# Reshaping a nanobody against a secreted Streptomyces protein

A tryptophan, the only one in the site, lies on a helix of the target, a secreted protein or lipoprotein from Streptomyces. Nearby are helical lysines and tyrosines, short stretches of strand and several loops. All structures and binding effects described here were computed, and none was measured.

Target sequence: MTVAHPLRTGRRRHRLRGTAGAVALLAATALLAGCSSSDDSKTASSASPSPTASATPSPDPSQEATDEILAVYRGMWKETAKIYGSGSFKGTELTKYAGDKALAKVRVAAIYYQDNDLVVKGEPKLSPKVTALSIGTDPKTATVVDCVDSTNFVPENKKTGKKSELEGDNRRHTQTSKVQWTGRQWLIIDSTIDKDSTC

Starting nanobody: EVQLQESGGGLVQAGGSLRLSCAASGRTPSIIYMGWFRQAPGKEREFVAEIWLRLKATYYADSVKGRFTISRDNAKNTVYLQMNSLKPEDTAVYYCAADVIVPLIEEYWGQGTQVTVSS

Backbone model:
């Protein structure tokens, strides 16, 4: 069973909640970028690095990252809606979009729905924006803030089709998601909804 | 919908022990996660310990492993944080948090309880 066990991803979760500002010190460490060492008999490599990092086909790395992150965020919701609607992870690709606490939350919510004979049909309406992006750090990180409208994303009894009665008169709430670069892809690693928000 | 009430904070000498409680009320069957966080003056809130209720899994920050234990009384909808071998650097306001499914997962916080560890 090689499913990422929530316990292991849970260890990373404590970093997300506690470290929001702690690691500004990125440091210094990386900094040998200009270190031209050659074990050559003559050394004085005269090259100052040309900082004209070649503009890749995308002229703005921050915009490219933003677009990718928003696609990952929407992909996470698409896969989540499949899982909540079917009661099963079969044929879904949630792990392409979510990890750590975000993945664990979907897994536990699906268990809750299954235990209560519920499914959630439909999809929420999304309006996400990237509100913070740190691509010069290790790991690279981002924050997505979304006004998630769950008005038509309502649990219903699997056997009778009766829709759950939901509390509150407004089903639009702010969701904040933490995003992290794994070395090869962006993943949503945690998401929280401010129950007292309206948007 | 869900309310969280912390208790058990106070003043204790270094090396002492305290037990914090977080009592949940309201729609408690929908709670899937409970955790403890702390915030010292001038610092960011940091993770301390958590329990995943349906998975029966617990996790701890490195700074408290071996000294703190989180547990749950299923009958009372209450989680506890047993804090042993307390140090002055454990001084903080301790907050309880819960994740609740409605139908999306929403985060709830208590008001906090002060823990002060004197030298």
């Amino acid at each position: 069973m090689t499913v990422a066990h929530p316990l292991r991803t849970g260890r990373r979760r404590h970093r997300l909640r506690g470290t929001a500002g702690a690691v500004a010190l990125l440091a210094a460490t990386a900094l040998l970028a200009g270190c031209s060492s050659s074990d050559d008999s003559k050394t004085a490599s005269s090259a100052s690095p040309s900082p004209t990092a070649s503009a890749t086909p995308s002229p703005d790395p921050s915009q490219e990252a933003t677009d990718e992150i928003l696609a990952v965020y929407r992909g996470m919701w698409k896969e989540t809606a499949k899982i909540y609607g079917s009661g099963s992870f079969k044929g879904t690709e949630l792990t392409k979009y979510a990890g750590d606490k975000a993945l664990a939350k979907v897994r536990v919510a699906a268990i809750y729905y299954q235990d209560n004979d519920l499914v959630v049909k439909g999809e929420p309406k999304l309006s996400p924006k990237v509100t913070a992006l740190s691509i010069g750090t290790d790991p690279k990180t981002a924050t997505v803030v979304d006004c998630v409208d769950s008005t038509n994303f309502v649990p219903e009894n699997k056997k009778t089709g009766k829709k759950s009665e939901l509390e509150g008169d407004n089903r639009r709430h702010t969701q904040t998601s933490k995003v992290q670069w794994t070395g090869r892809q962006w993943l949503i690693i945690d998401s929280t909804i401010d129950k007292d928000s309206t948007c | 919908e869900v309310q969280l009430q912390e208790s058990g904070g106070g003043l204790v000498q270094a090396g002492g022990s305290l037990r914090l409680s977080c009592a949940a009320s309201g729609r408690t069957p929908s709670i899937i996660y409970m955790g403890w966080f702390r915030q010292a003056p001038g610092k960011e809130r940091e993770f301390v310990a958590e329990i995943w209720l349906r998975l029966k899994a617990t996790y701890y920050a490195d700074s408290v492993k071996g000294r703190f234990t989180i547990s749950r009384d299923n009958a009372k909808n209450t989680v506890y944080l047993q804090m042993n071998s307390l140090k002055p650097e454990d001084t903080a306001v301790y907050y309880c948090a819960a994740d609740v499914i409605v139908p999306l997962i929403e985060e709830y916080w208590g008001q906090g309880t002060q823990v002060t560890v004197s030298s």

Residues are numbered sequentially along each chain, without an antibody numbering scheme. Every change was made to the nanobody, and each mutant was built on and compared with the running best, initially the starting design.

## I32Y, W52A and Y59I

In CDR1, I32 rested on target V108. In CDR2, W52 covered target K101, A104, K105 and V108, and Y59 touched target P6. Predicted binding was reduced. The mutant had no dependable pose, so the cost could not be traced to any one change.

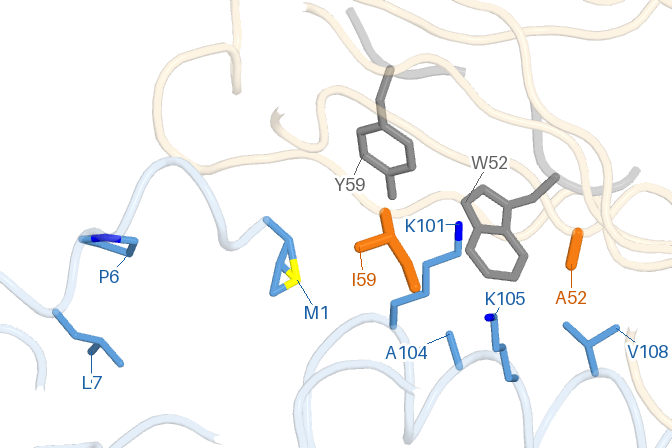
W52A and Y59I near target P6, K101, K105 and V108, with old side chains gray, new ones orange and target residues blue. These views use one predicted model apiece and draw its polar contacts as dashes; only those that persist from model to model count as bonds in the text.

## P103G and L104S

In CDR3, P103 lay against target P155 and L166, its backbone hydrogen-bonded to target Y113. L104 nestled among target W77, V148, S150, F153 and I193. The modelled interface deteriorated sharply, leaving no reliable placement. Serine probably could not fill the leucine's largely nonpolar pocket, and glycine may have loosened the loop.

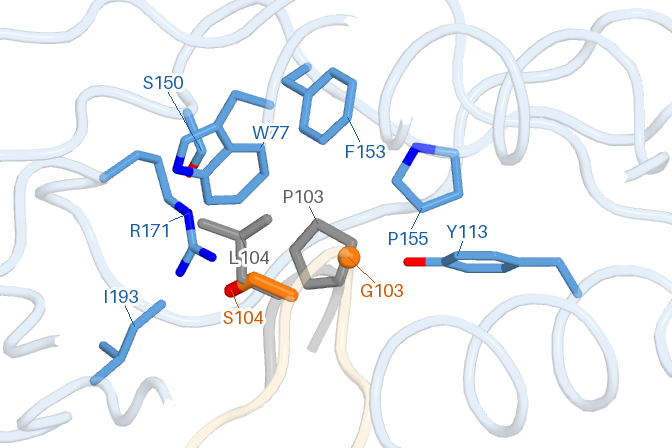
L104S and P103G, laid onto the earlier design's pose, near target W77, Y113, F153 and I193.

## A57I, Y59H and V102A

CDR2's A57 had no steady partner, Y59 touched target P6, and the backbone of CDR3's V102 hydrogen-bonded to target R171. Predicted binding was essentially unchanged. I57 stayed free, H59 grazed target H5, and A102 brushed target L166 and R171. The lost contacts apparently mattered little, and the starting design was kept.

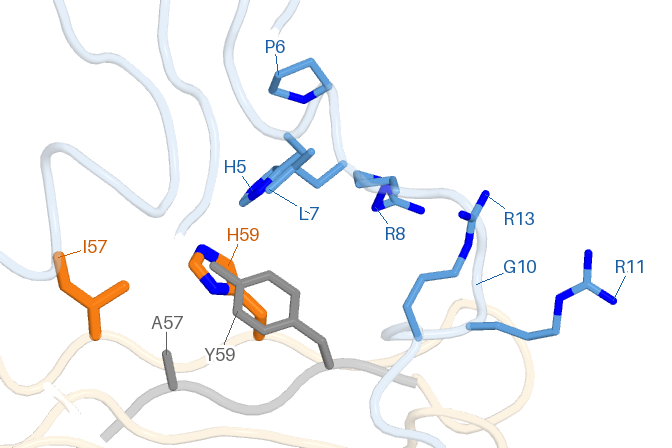
Y59H and A57I beside target H5, P6, L7 and R8.

## P103M and E107D

P103 met target Y113, P155 and L166. Further along CDR3, E107 leaned on target T192 and formed a backbone-to-backbone hydrogen bond with target I193. This mutant was expected to be a much weaker binder, and its position was uncertain. Methionine may have crowded the loop, or the shorter aspartate may have disturbed the backbone pairing.

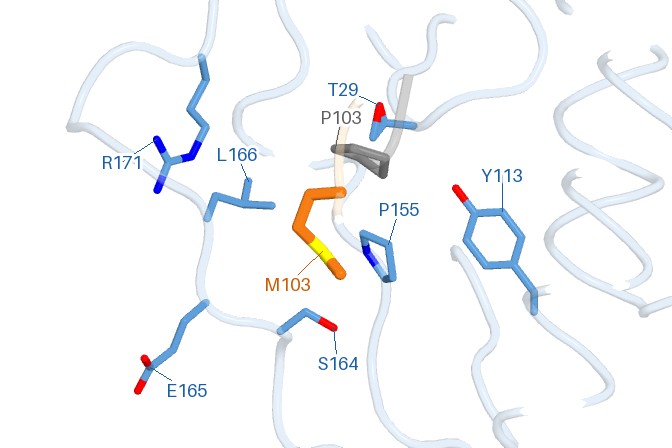
P103M near target Y113, P155, L166 and R171.

## W52F, R54F and I101F

W52 lay along the target helix bearing V108. Its CDR2 neighbour R54 touched target V108 and Y112 and formed a salt bridge with target D115, while CDR3's I101 sat against target A109, Y112 and Y113. The modelled interface deteriorated. No trustworthy pose emerged, but phenylalanine cannot replace a salt bridge and may have been too bulky at 101.

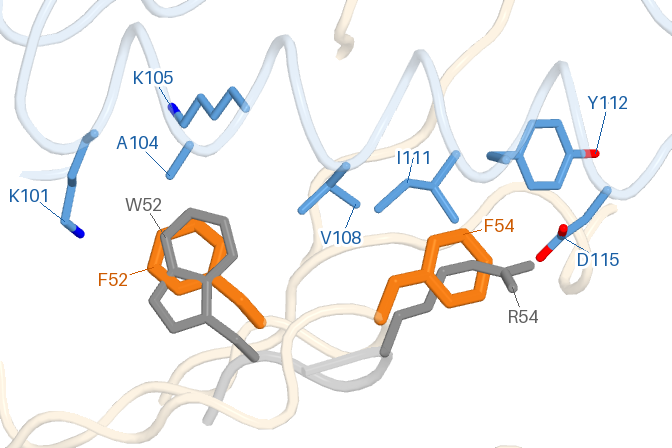
W52F and R54F near target K105, V108, Y112 and D115.

## T58Y, I101L and L104Q

T58 in CDR2 made no lasting contact, I101 adjoined target A109, Y112 and Y113, and L104 occupied the pocket at target W77. Predicted binding fell steeply, and the nanobody could not be placed with confidence. Burying a polar amide in that pocket was a plausible cause, although the other changes may have contributed.

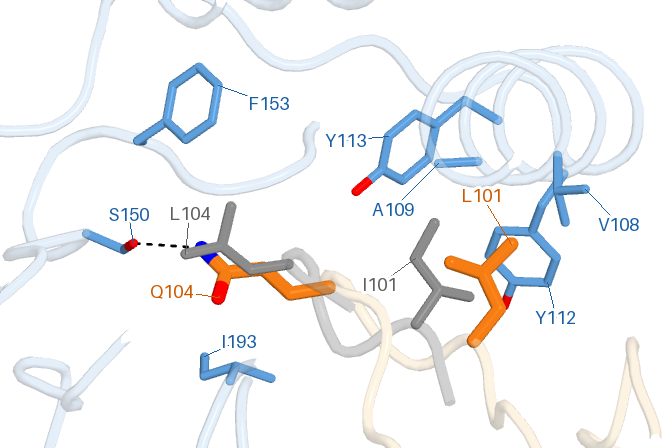
L104Q and I101L near target Y112, Y113, F153 and I193.

## P29V, W52Y and P103M

CDR1's P29 skimmed target Y112, W52 covered the helix around target V108, and P103 met target Y113, P155 and L166. The result was expected to be a weaker binder. Its pose was unresolved, but a second setback involving methionine suggested limited room at 103.

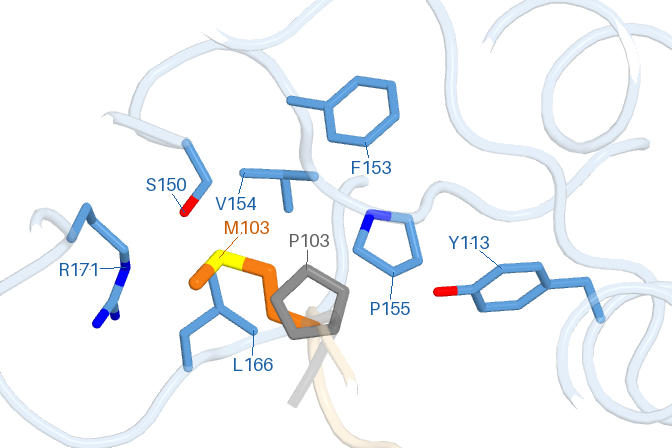
P103M among target Y113, F153, P155 and L166.

## Y33Q, W52E and P103F

Y33 in CDR1 and W52 both touched target K101, and P103 lay against target P155 and L166. Predicted binding was again reduced, with no settled pose. A large residue at 103 had once more fared poorly, though always alongside other changes.

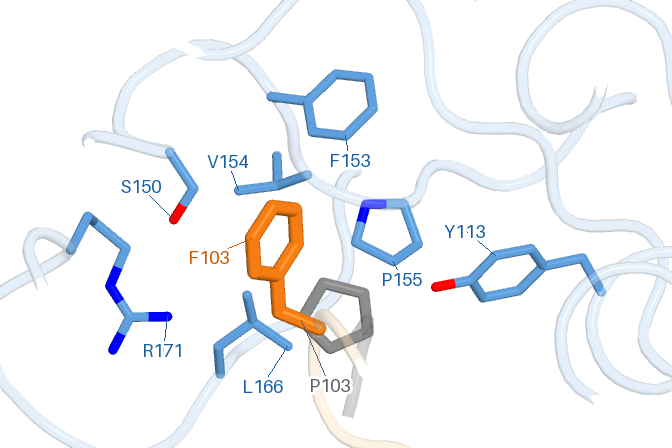
P103F among target Y113, F153, P155 and L166.

## Y33F and E107R

Y33 rested on target K101, while E107 touched target T192 and paired with the backbone of target I193. The modelled interface improved greatly, and this mutant became the running best.

The pose shifted, bringing F33 onto target K105. R107 kept the glutamate's contacts and extended the backbone pairing to target K195, despite lying near the like charge of target K105. Nanobody Y108 gained a hydrogen bond to target E167, while nanobody S30 lost one to target Y112. The longer pairing may have secured CDR3, but neither change was tested alone.

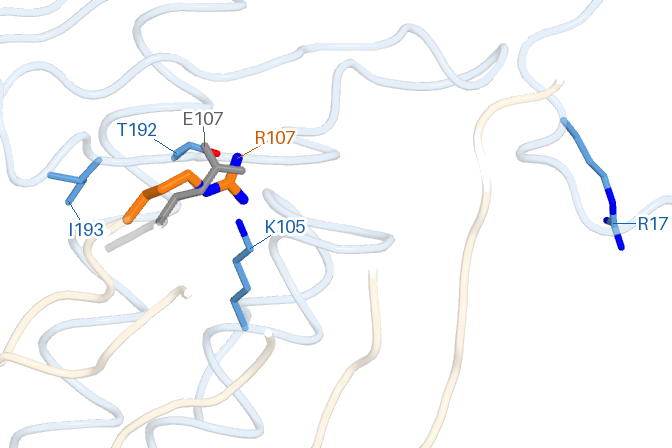
E107R near target K105, T192 and I193.

## R27G and P29N

Both CDR1 residues were peripheral: R27 brushed target Y112 and E167, and P29 only target Y112. Predicted binding stayed about level, and the changes were not kept. G27 had no steady contact, N29 still grazed target Y112, and the hydrogen bond from nanobody Y108 to target E167 disappeared. This edge seemed to contribute little.

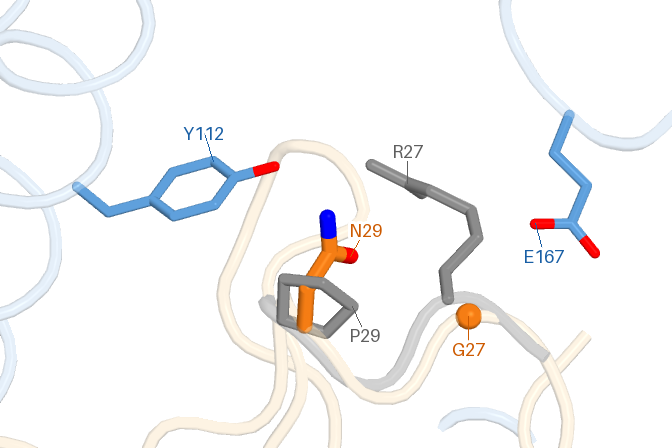
R27G and P29N near target Y112 and E167.

## S30P and I32D

In CDR1, S30 lay against target Y112 and I32 against target V108. The mutant was expected to bind more weakly. Both new residues kept those partners, and some contacts formed elsewhere, but nanobody L104 lost touch with target S150. Aspartate probably paid a price for giving up water beside a nonpolar valine, and proline may have strained the loop.

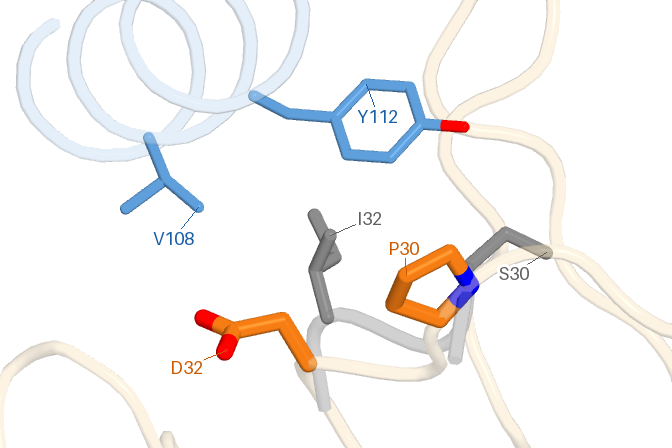
I32D and S30P near target V108 and Y112, with the old binder laid onto the new pose.

## R54A, L104I and R107I

R54 touched target I111 and paired with target D115, L104 filled the pocket at target W77, and R107 ran along target T192, I193 and K195. Predicted binding was greatly reduced, and no credible pose remained. Alanine removed the charge needed for the salt bridge, and isoleucine, which branches nearer the backbone, may have fitted the pocket poorly. These effects could not be separated from the change at 107.

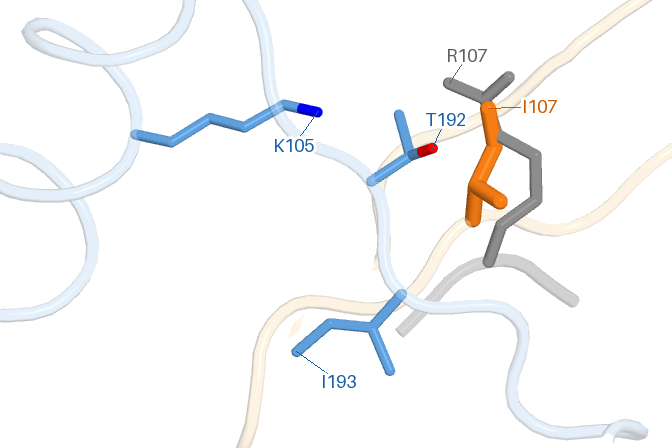
R107I near target K105, T192 and I193.

## D99Y, V102P and P103A

In CDR3, D99 formed a salt bridge with target K105, V102 a backbone hydrogen bond with target R171, and P103 another with target Y113. Predicted binding was improved, and all three changes entered the running best.

Y99 only grazed target K105. P102 and A103 both made backbone hydrogen bonds to target Y113 and lay against target L166 and P155, respectively. Nanobody R107 gained a salt bridge with target D194 and escaped the nearby charge of target K105. Moving the proline may have kept the loop stiff while letting it settle better.

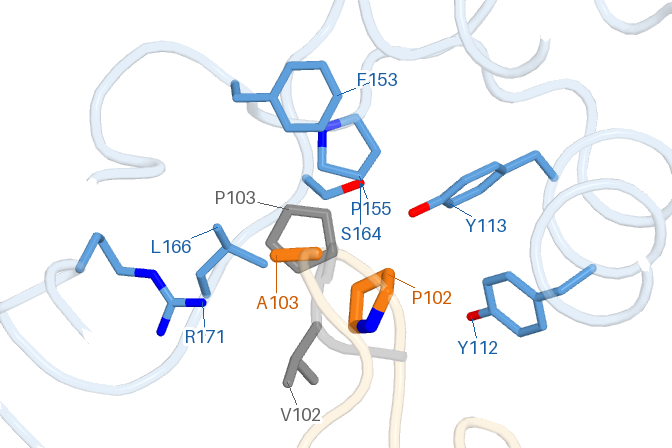
P103A and V102P near target Y113, P155, L166 and R171.

## E50F and P102T

CDR2's E50 formed a salt bridge with target K101, and P102 contacted target Y113 and L166. The modelled interface deteriorated. T102 preserved the proline's contacts, but F50 found no steady partner, and nanobody W52 slipped from target A104 and K105 toward I111. The lost salt bridge was the likelier cause, though a more flexible CDR3 could also have mattered.

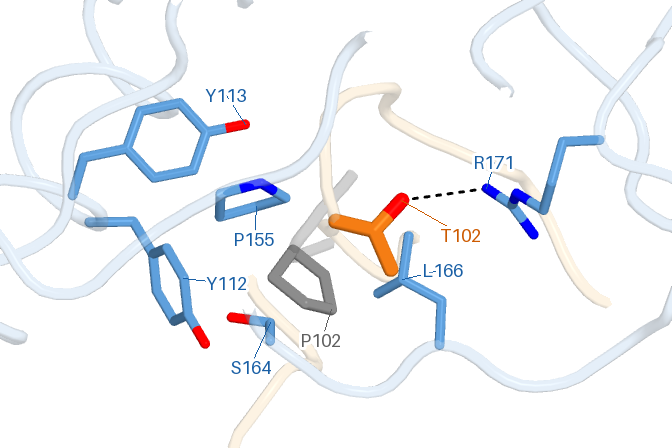
P102T near target Y113, P155, L166 and R171.

## W52P, L55I and E106L

W52 covered target A104, K105 and V108, and L55, also in CDR2, touched target V108. CDR3's E106 lay on target I193 and formed a salt bridge with target R171. This mutant was expected to be a much stronger binder and became the running best.

P52 scarcely reached target V108, I55 kept the leucine's contact, and L106 settled against target H173, I193 and K195. Nanobody F33 spread onto target A104 and V108, perhaps using space the tryptophan had vacated, while P102 lost its hydrogen bond. Better nonpolar packing probably outweighed the lost polar contacts. The earlier setbacks involving W52 had therefore not shown it to be essential.

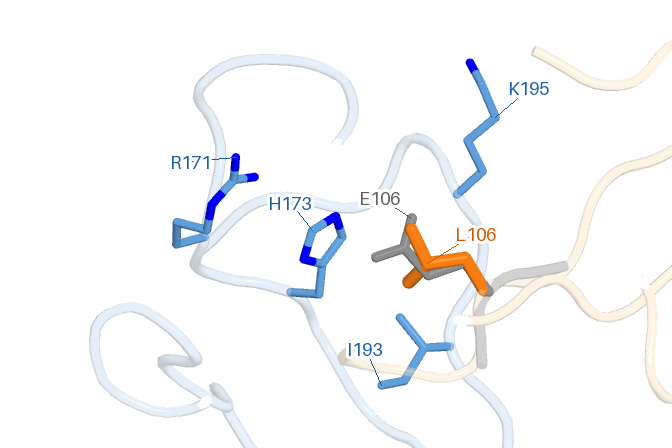
E106L near target R171, H173, I193 and K195.

## The resulting design

The best design overall carried Y33F, W52P, L55I, D99Y, V102P, P103A, E106L and E107R. Its interface was modelled with confidence, and its predicted binding was far better than that of the starting nanobody.

Final sequence: EVQLQESGGGLVQAGGSLRLSCAASGRTPSIIFMGWFRQAPGKEREFVAEIPLRIKATYYADSVKGRFTISRDNAKNTVYLQMNSLKPEDTAVYYCAAYVIPALILRYWGQGTQVTVSS

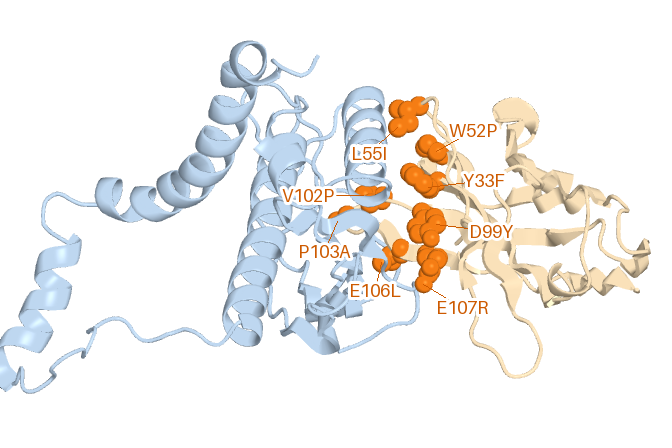
The whole final complex, with the target pale blue, the nanobody pale orange and side chains differing from the start as orange spheres.

## What this target wants from a binder

The predictions favor an interface carried by CDR3, with leucine at 104 in the pocket lined by target W77, V148, F153 and I193. Beside it, they favor leucine at 106 and an arginine at 107 that pairs with the target backbone at I193 and K195 and with the charge of target D194. Isoleucine at 101, proline at 102 and a small alanine at 103 suited the surface around target Y112, Y113 and P155.

On the helix bearing target V108, the models favor nonpolar side chains at nanobody positions 32, 33 and 55, with proline accepted at 52. At either end, nanobody E50 and R54 complemented target K101 and D115.

Changes to avoid, judging by the predictions, are polar or differently branched residues at nanobody position 104, bulk at 103, negative charge at 32, and loss of the flanking salt bridges at 50 and 54. Because changes were always combined, each preference remains an inference.